The starting design is an antibody Fv that sits against the GST C-terminal domain of SMU_1296, an uncharacterized GST-like protein from Streptococcus mutans serotype c. All structures and effects on binding described here are computed, and none has been tested experimentally.

Target sequence: DWAQRTEVLNWLFWQMGAAPFVGGGFGHFFSYAPEKLEYPINRFTMETKRQLDLLNKELANKPYIAGEDYTIADIAIWSWYGRLAQDALYEGAYKFLALGTYQHLLDWTERIAQRPAVKRALEVDYKAIK

Starting design: VH: QVQLQESGPGLVKPSETLSLTCTVSGFSMEFNLWHWVRQAPGKGLEWLGVIFVNEPPHYNTPFTSRLTISVDTSKNQFSLKLSSVTAADTAVYYCARADVLAIDHWGQGTLVTVSS VL: EIVLTQSPDFQSVTPKEKVTITCRASQSIRVRVHWYQQKPDQSPKLLIKHANQLESGIPSRFSGSGSGTDFTLTINSLEAEDAATYYCQQDLFVRETFGQGTKLEIK

Modelled complex:
Amino acid sequence: DWAQRTEVLNWLFWQMGAAPFVGGGFGHFFSYAPEKLEYPINRFTMETKRQLDLLNKELANKPYIAGEDYTIADIAIWSWYGRLAQDALYEGAYKFLALGTYQHLLDWTERIAQRPAVKRALEVDYKAIK
Amino acid sequence: QVQLQESGPGLVKPSETLSLTCTVSGFSMEFNLWHWVRQAPGKGLEWLGVIFVNEPPHYNTPFTSRLTISVDTSKNQFSLKLSSVTAADTAVYYCARADVLAIDHWGQGTLVTVSS
Amino acid sequence: EIVLTQSPDFQSVTPKEKVTITCRASQSIRVRVHWYQQKPDQSPKLLIKHANQLESGIPSRFSGSGSGTDFTLTINSLEAEDAATYYCQQDLFVRETFGQGTKLEIK
């Protein structure tokens, strides 16, 4: 279905443009910068929260980001935003970004986290990094 | 050092509005979560709500219709208003700060008595 | 809404004993449990964050464990000054909750 394929591609392109503001922006200044710089943290927090709000609203009426089916769009987006919602990327970010307000995102995160392939991938990633 | 100090009337009449202010010193308002917690005499801690600067507050469910929490960054203060109080609202009220991990600073607490 | 149920409600304890307090959540809260100590007429004091991370300045006789729904605060060798009420708290969801408290008294 071309309409479904287009929806999947749109979310992949969205993630490619959006995720650097989370990792390279928010994560850097919140977790890794040698001092807390108020302006950059606030700027990337605002953008990160805008992205979280968008995802949460999209997931209010569908089980996966592109619709009824788990797709590569979910895989790509979950690697950043699902892990952020699991408090698995940056110490303190869950509380700081008020992740507990994004109920649909949290539900989606857990739904994907329970898939056997995802569980296996997370176990391998932890061991490989250490 | 971060210090939090509650202020406001210690006695409030039933049906009126309980109003408290927490003054924060030694810390910026912008990177912290600001909580109100209360404790009726002889009872446990009851979470009331939280606010982050420039965002809507979040309230404990029984208080959503009566509770207002706000922040005034120019005064380094955040406040609580609880309308339509009854004797059941008699408690020690604490303001508190959470960094990005947990509530780690508490005010001294202020007793508010609701009585005619 | 997440309900945290502590056990026991009250315990009379002897110095130097090991004391265990439990906190059970009505659904999984991962490791987002924090423990507080409150002495009479004082404000609460943070002891443990994220289930098992000891707060700076807290004696090492305090420790925490657990994940999911079942959590434990342990005092390995009770001191007289540990007589207090202890609370667990969750912040996985934006509406936070405290347990009902566990009061420890010295025999």

Residues are numbered sequentially along each chain, not by an antibody scheme. Both chains meet at target K95, which lies against heavy-chain L33 and forms salt bridges with light-chain D91 and E96. On one side, heavy-chain F31 and V100 rest on target F96 and nearby residues. On the other, light-chain R32 pairs with target D87, while CDR-L3 reaches from target Y94 to the helix bearing G100, T101 and L106. Each mutant is made from, and compared with, the best design so far, called the working design.

The first mutant carries light-chain V94S, at a CDR-L3 valine that rests on target G100 and T101. Per the model, it probably lowers affinity, so the valine stays. The serine cannot be placed with confidence, which leaves the cause uncertain, though a small polar side chain may offer the helix too little surface.

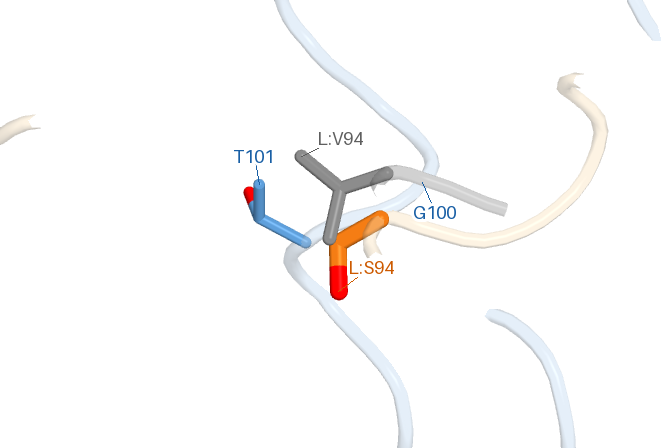
Light-chain V94S is shown beside target G100 and T101, with the old side chain gray, the new one orange and the target's residues blue. The close-ups each come from a single predicted structure, whose polar contacts are dashed; the text counts only contacts that most of the models share.

Heavy-chain F52Q replaces a CDR-H2 phenylalanine that only grazes target K49 and F96. Grafting it onto the working design greatly improves the predicted grip, and it is carried forward. The glutamine hydrogen-bonds to the backbone of target F96, while heavy-chain E55 loses its salt bridge with target K49. The likely gain comes from trading an underused ring for an amide that can satisfy a polar backbone group.

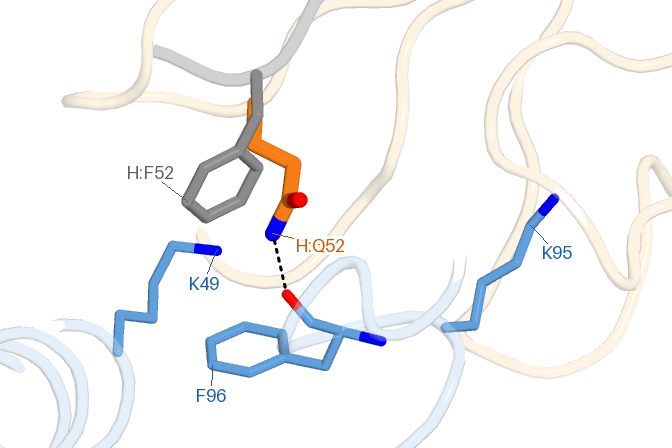
Heavy-chain F52Q is shown with target K49, K95 and F96.

Heavy-chain F31D changes a CDR-H1 ring that now nestles among target K36, E38, I41 and F96. In the model, this renders the binder far less sticky, and the phenylalanine is retained. The aspartate finds no stable contact. It probably cannot cover the nonpolar surfaces of target I41 and F96, and its charge is a poor match for target E38.

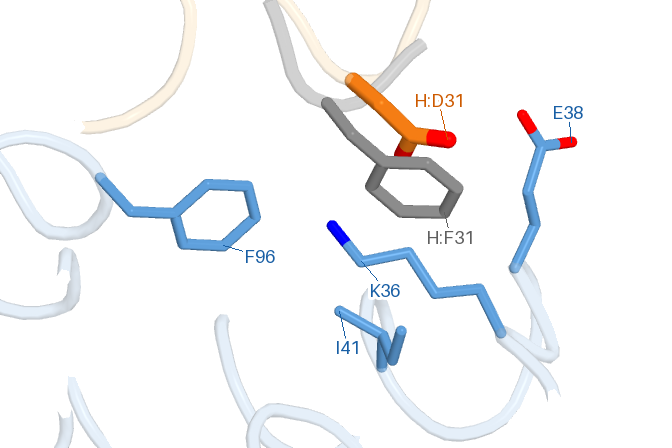
Heavy-chain F31D is shown with target K36, E38, I41 and F96.

Light-chain V94Y puts an aromatic ring in place of the valine, which at this stage leans on target T101. This mutant is predicted to bind worse and is dropped. The tyrosine touches both target G100 and T101, so the contacts do not explain the loss. Taken with the serine result, it suggests that the site prefers valine's compact, branched shape.

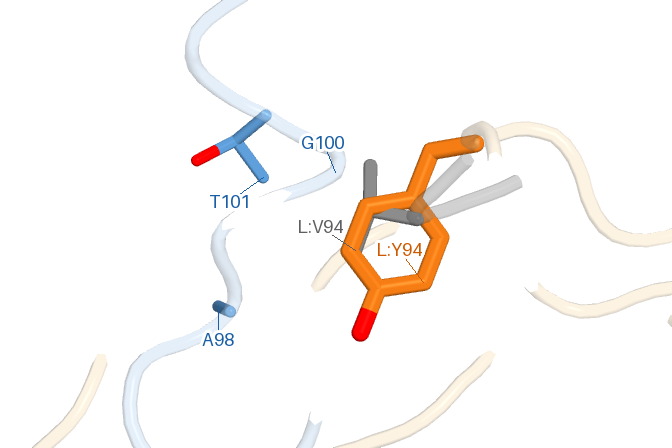
Light-chain V94Y is shown with target A98, G100 and T101.

Light-chain L92Y alters a CDR-L3 leucine that lies against target Y94 and hydrogen-bonds to it through its own backbone. According to the model, the mutation probably boosts affinity, and it joins the working design. The tyrosine preserves these interactions and also reaches target L106, so broader nonpolar coverage is a plausible cause. Shifts elsewhere may contribute: light-chain R30 moves its hydrogen bond from the backbone of target A85 to that of Q86, and heavy-chain E55 regains its salt bridge, though light-chain D91 packs less closely against target K95.

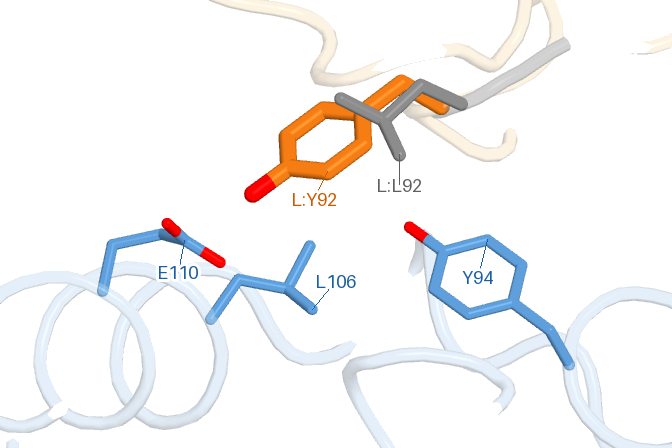
Light-chain L92Y is shown with target Y94, L106 and E110.

Heavy-chain E30R reverses the charge of a CDR-H1 glutamate that sits against the similarly negative target E38. Adding it leaves the predicted grip about the same, so the working design keeps its glutamate. The arginine does form a salt bridge with target E38. Such a pair can be worth little when water competes for both charges, which may be the case here.

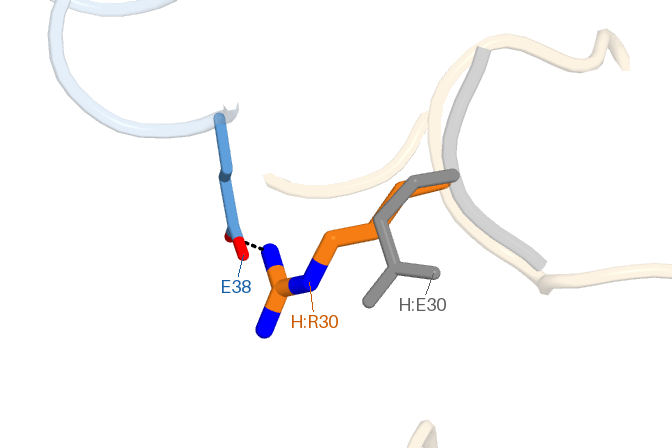
Heavy-chain E30R is shown with target E38.

Light-chain Y92R replaces the recently added tyrosine, which contacts target Y94 and L106. The change is computed to make the binder less sticky, and the tyrosine stays. The arginine keeps the backbone hydrogen bond, bonds to target Y94 through its side chain and forms a salt bridge with target E110. However, the packing against target Y94 and L106 disappears, light-chain R30 no longer rests on target E110, and heavy-chain E55 loses its salt bridge. The new polar links apparently cannot repay the loss of nonpolar contact.

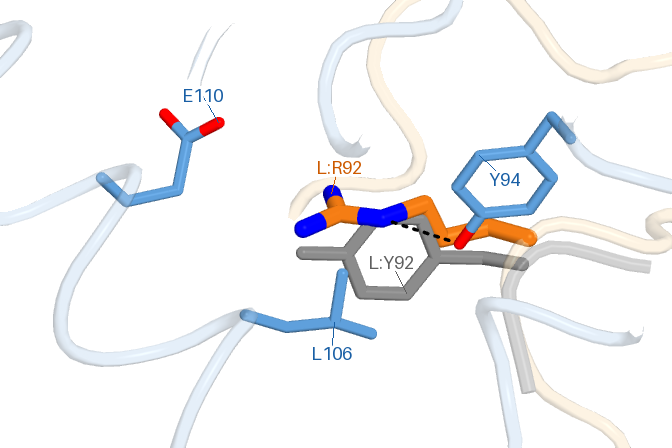
Light-chain Y92R is shown with target Y94, L106 and E110.

Light-chain V94H returns to the valine on target G100 and T101, which now also shares a backbone-to-backbone hydrogen bond with that glycine. This mutant is one to drop, with weaker binding expected. The histidine hydrogen-bonds to the backbone of target G100 and touches T101, but the bond between the backbones is gone, as is the heavy-chain E55 salt bridge. With serine, tyrosine and histidine all falling short, a snug aliphatic fit seems the best explanation.

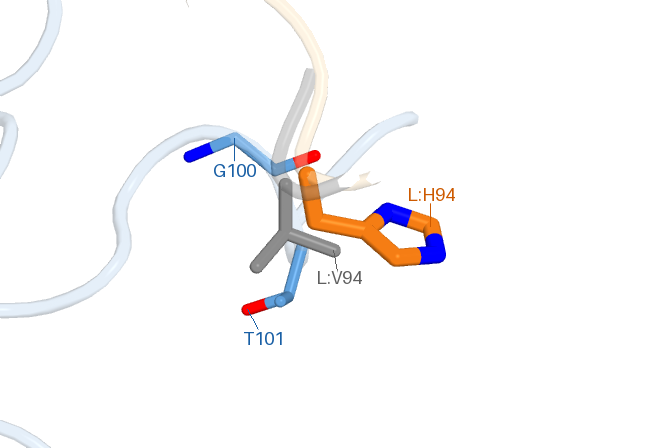
Light-chain V94H is shown with target G100 and T101.

Heavy-chain L33A shortens the CDR-H1 leucine that lies against target K95. The model indicates that this probably lowers affinity, so the leucine remains. The alanine makes no lasting contact with the target, and the heavy-chain E55 salt bridge is again absent. Lysine carries its charge on a long hydrocarbon stem, and leucine likely gives that stem a surface that alanine is too short to supply.

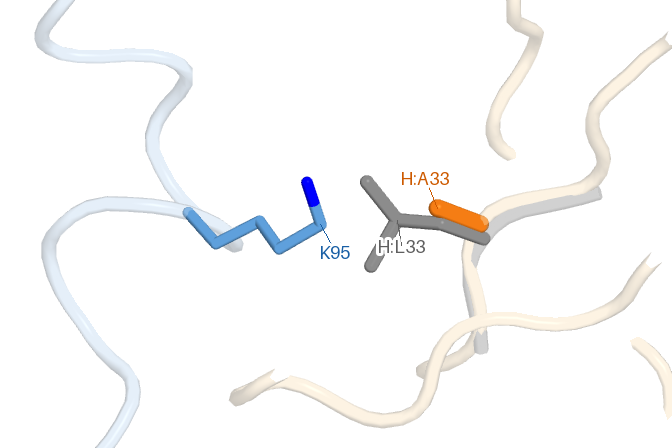
Heavy-chain L33A is shown with target K95.

Light-chain R32E reverses the charge of a CDR-L1 arginine that pairs with target D87 and rests on target Y94. Placing it in the working design sharply loosens the predicted grip, and it is rejected. The glutamate loses both interactions and puts a negative charge beside target D87. Nearby, light-chain R30 lets go of target E110, and light-chain F93 draws away from target L106. Replacing attraction with repulsion probably drives the loss, which new contacts, including a hydrogen bond from the backbone of heavy-chain L101 to target K95, do not offset.

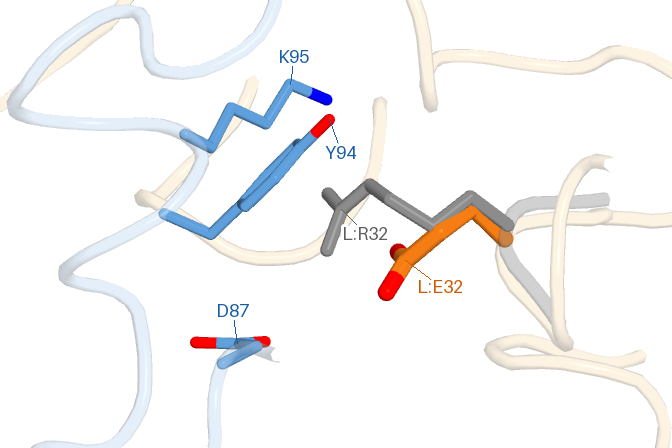
Light-chain R32E is shown with target D87, Y94 and K95.

Heavy-chain A98D changes a CDR-H3 alanine that scarcely reaches target K95. It renders the modeled binder stickier and becomes part of the working design. The aspartate forms a salt bridge with that lysine, joining light-chain D91 and E96 around it. Light-chain R32 and D91 also settle against target K95, and heavy-chain Q52 against target F96, although heavy-chain E55 loses its salt bridge. A more complete acidic pocket around the lysine is the likely benefit.

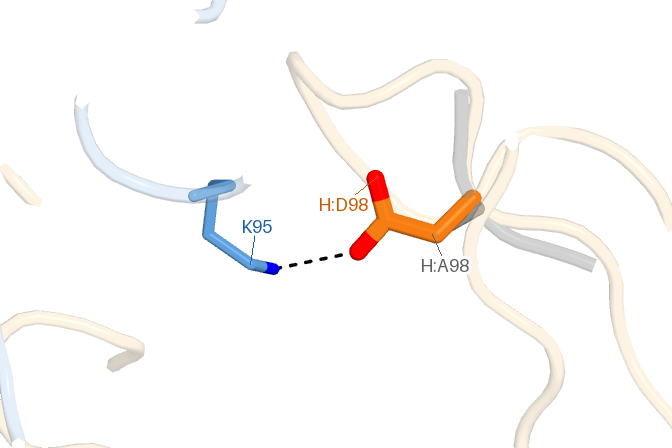
Heavy-chain A98D is shown with target K95.

Heavy-chain E30S puts a small neutral residue in place of the glutamate touching target E38. The prediction for this mutant is no real gain or loss, and it is not adopted. The serine removes the pairing of like charges and hydrogen-bonds to target E38, so the original repulsion probably costs little.

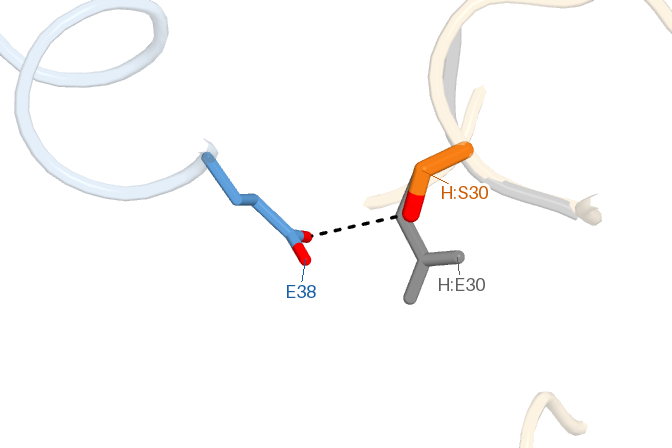
Heavy-chain E30S is shown with target E38.

Heavy-chain E30K swaps the same glutamate, still beside target E38, for lysine. Per the model, it probably does not alter affinity, and the glutamate stays. The lysine forms a salt bridge with target E38 and heavy-chain E55 recovers its own with target K49, while the positive charge of light-chain R32 comes close to target K95. Since negative, neutral and positive residues fare alike, heavy-chain position 30 appears to contribute little.

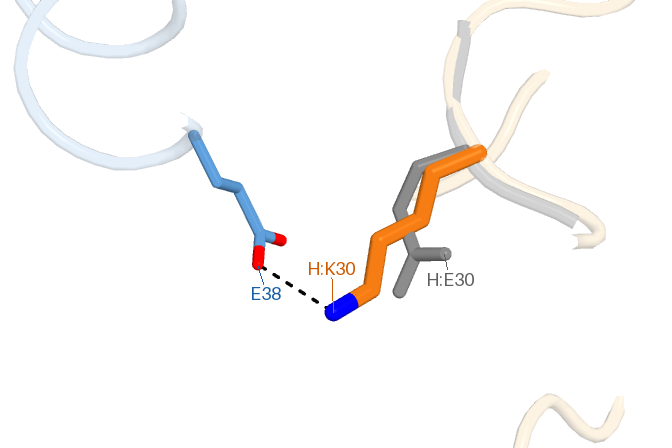
Heavy-chain E30K is shown with target E38.

Heavy-chain H58Y enlarges a CDR-H2 histidine that only brushes target A98 and T101. Grafting it on leaves the computed grip essentially unchanged, so the histidine is kept. The tyrosine lies more fully against both target residues, but this added contact may be too superficial to matter.

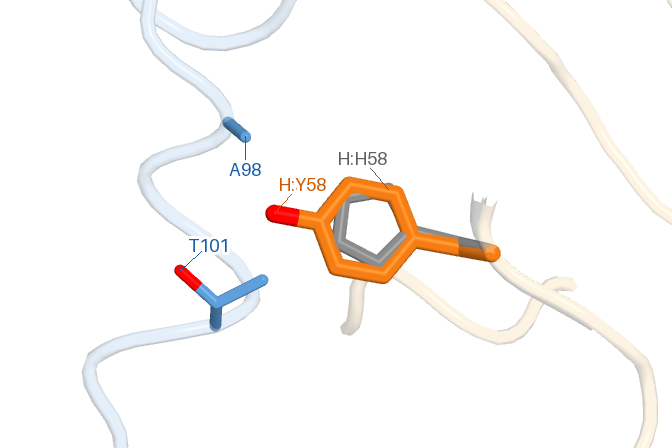
Heavy-chain H58Y is shown with target A98 and T101.

Light-chain F93N replaces a CDR-L3 phenylalanine that by now just skims target G100, Q103 and L106. The binder is predicted to be about as sticky as before, and the mutation is left out. The asparagine makes only faint contact with target G100, and neighboring light-chain V94 loses its backbone hydrogen bond to that glycine. Neither the ring nor that bond seems essential in this setting.

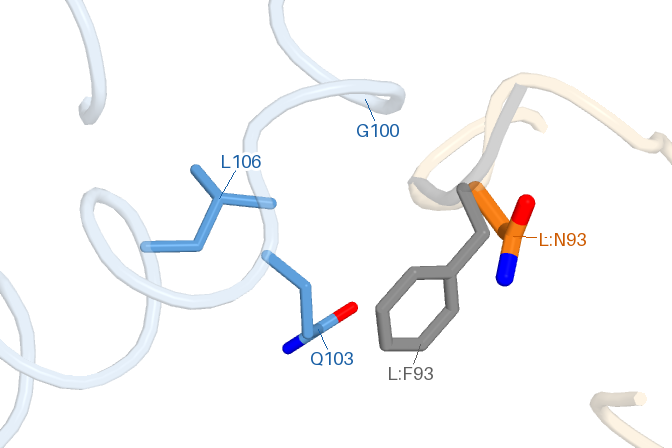
Light-chain F93N is shown with target G100, Q103 and L106.

The best design of the series combines heavy-chain F52Q and A98D with light-chain L92Y. It is predicted to bind far better than the starting design, and its interface is modeled with confidence.

Final design: VH: QVQLQESGPGLVKPSETLSLTCTVSGFSMEFNLWHWVRQAPGKGLEWLGVIQVNEPPHYNTPFTSRLTISVDTSKNQFSLKLSSVTAADTAVYYCARDDVLAIDHWGQGTLVTVSS VL: EIVLTQSPDFQSVTPKEKVTITCRASQSIRVRVHWYQQKPDQSPKLLIKHANQLESGIPSRFSGSGSGTDFTLTINSLEAEDAATYYCQQDYFVRETFGQGTKLEIK

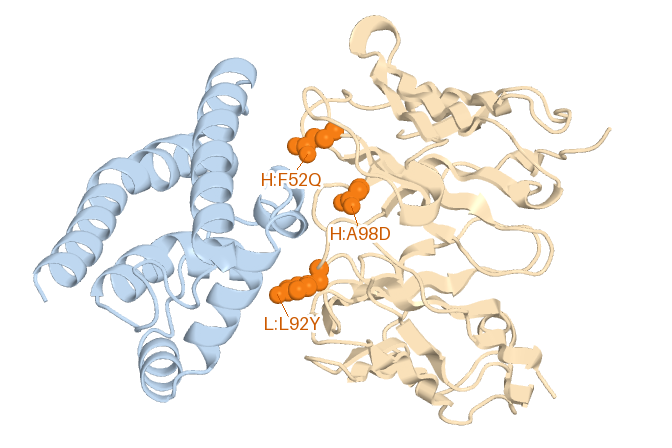
The whole final complex is shown with the target pale blue, the binder pale orange and the side chains that differ from the start as orange spheres.

Against this target, the predictions favor a binder that surrounds target K95, with acidic side chains at heavy-chain 98 and light-chain 91 and 96, and a leucine alongside at heavy-chain 33. The case for the light-chain acids rests on their contacts alone, since neither was mutated. Around this center, the models prefer a glutamine at heavy-chain 52 to hydrogen-bond with the backbone of target F96, and a positive arginine at light-chain 32 facing target D87. They favor aromatic rings at heavy-chain 31, against target I41 and F96, and at light-chain 92, reaching target L106, with a compact valine at light-chain 94 against target G100 and T101.

The predictions argue most strongly against acidic residues at heavy-chain 31 and light-chain 32. They also disfavor trimming heavy-chain 33, exchanging the ring at light-chain 92 for a positive charge, and putting a small polar or bulky residue at light-chain 94. Heavy-chain 30 and 58 and light-chain 93 tolerate the substitutions tried, and the salt bridge to target K49 is lost in better and worse mutants alike. An added contact therefore does not ensure higher predicted affinity, and the gains come at positions that engage target Y94, K95 and F96.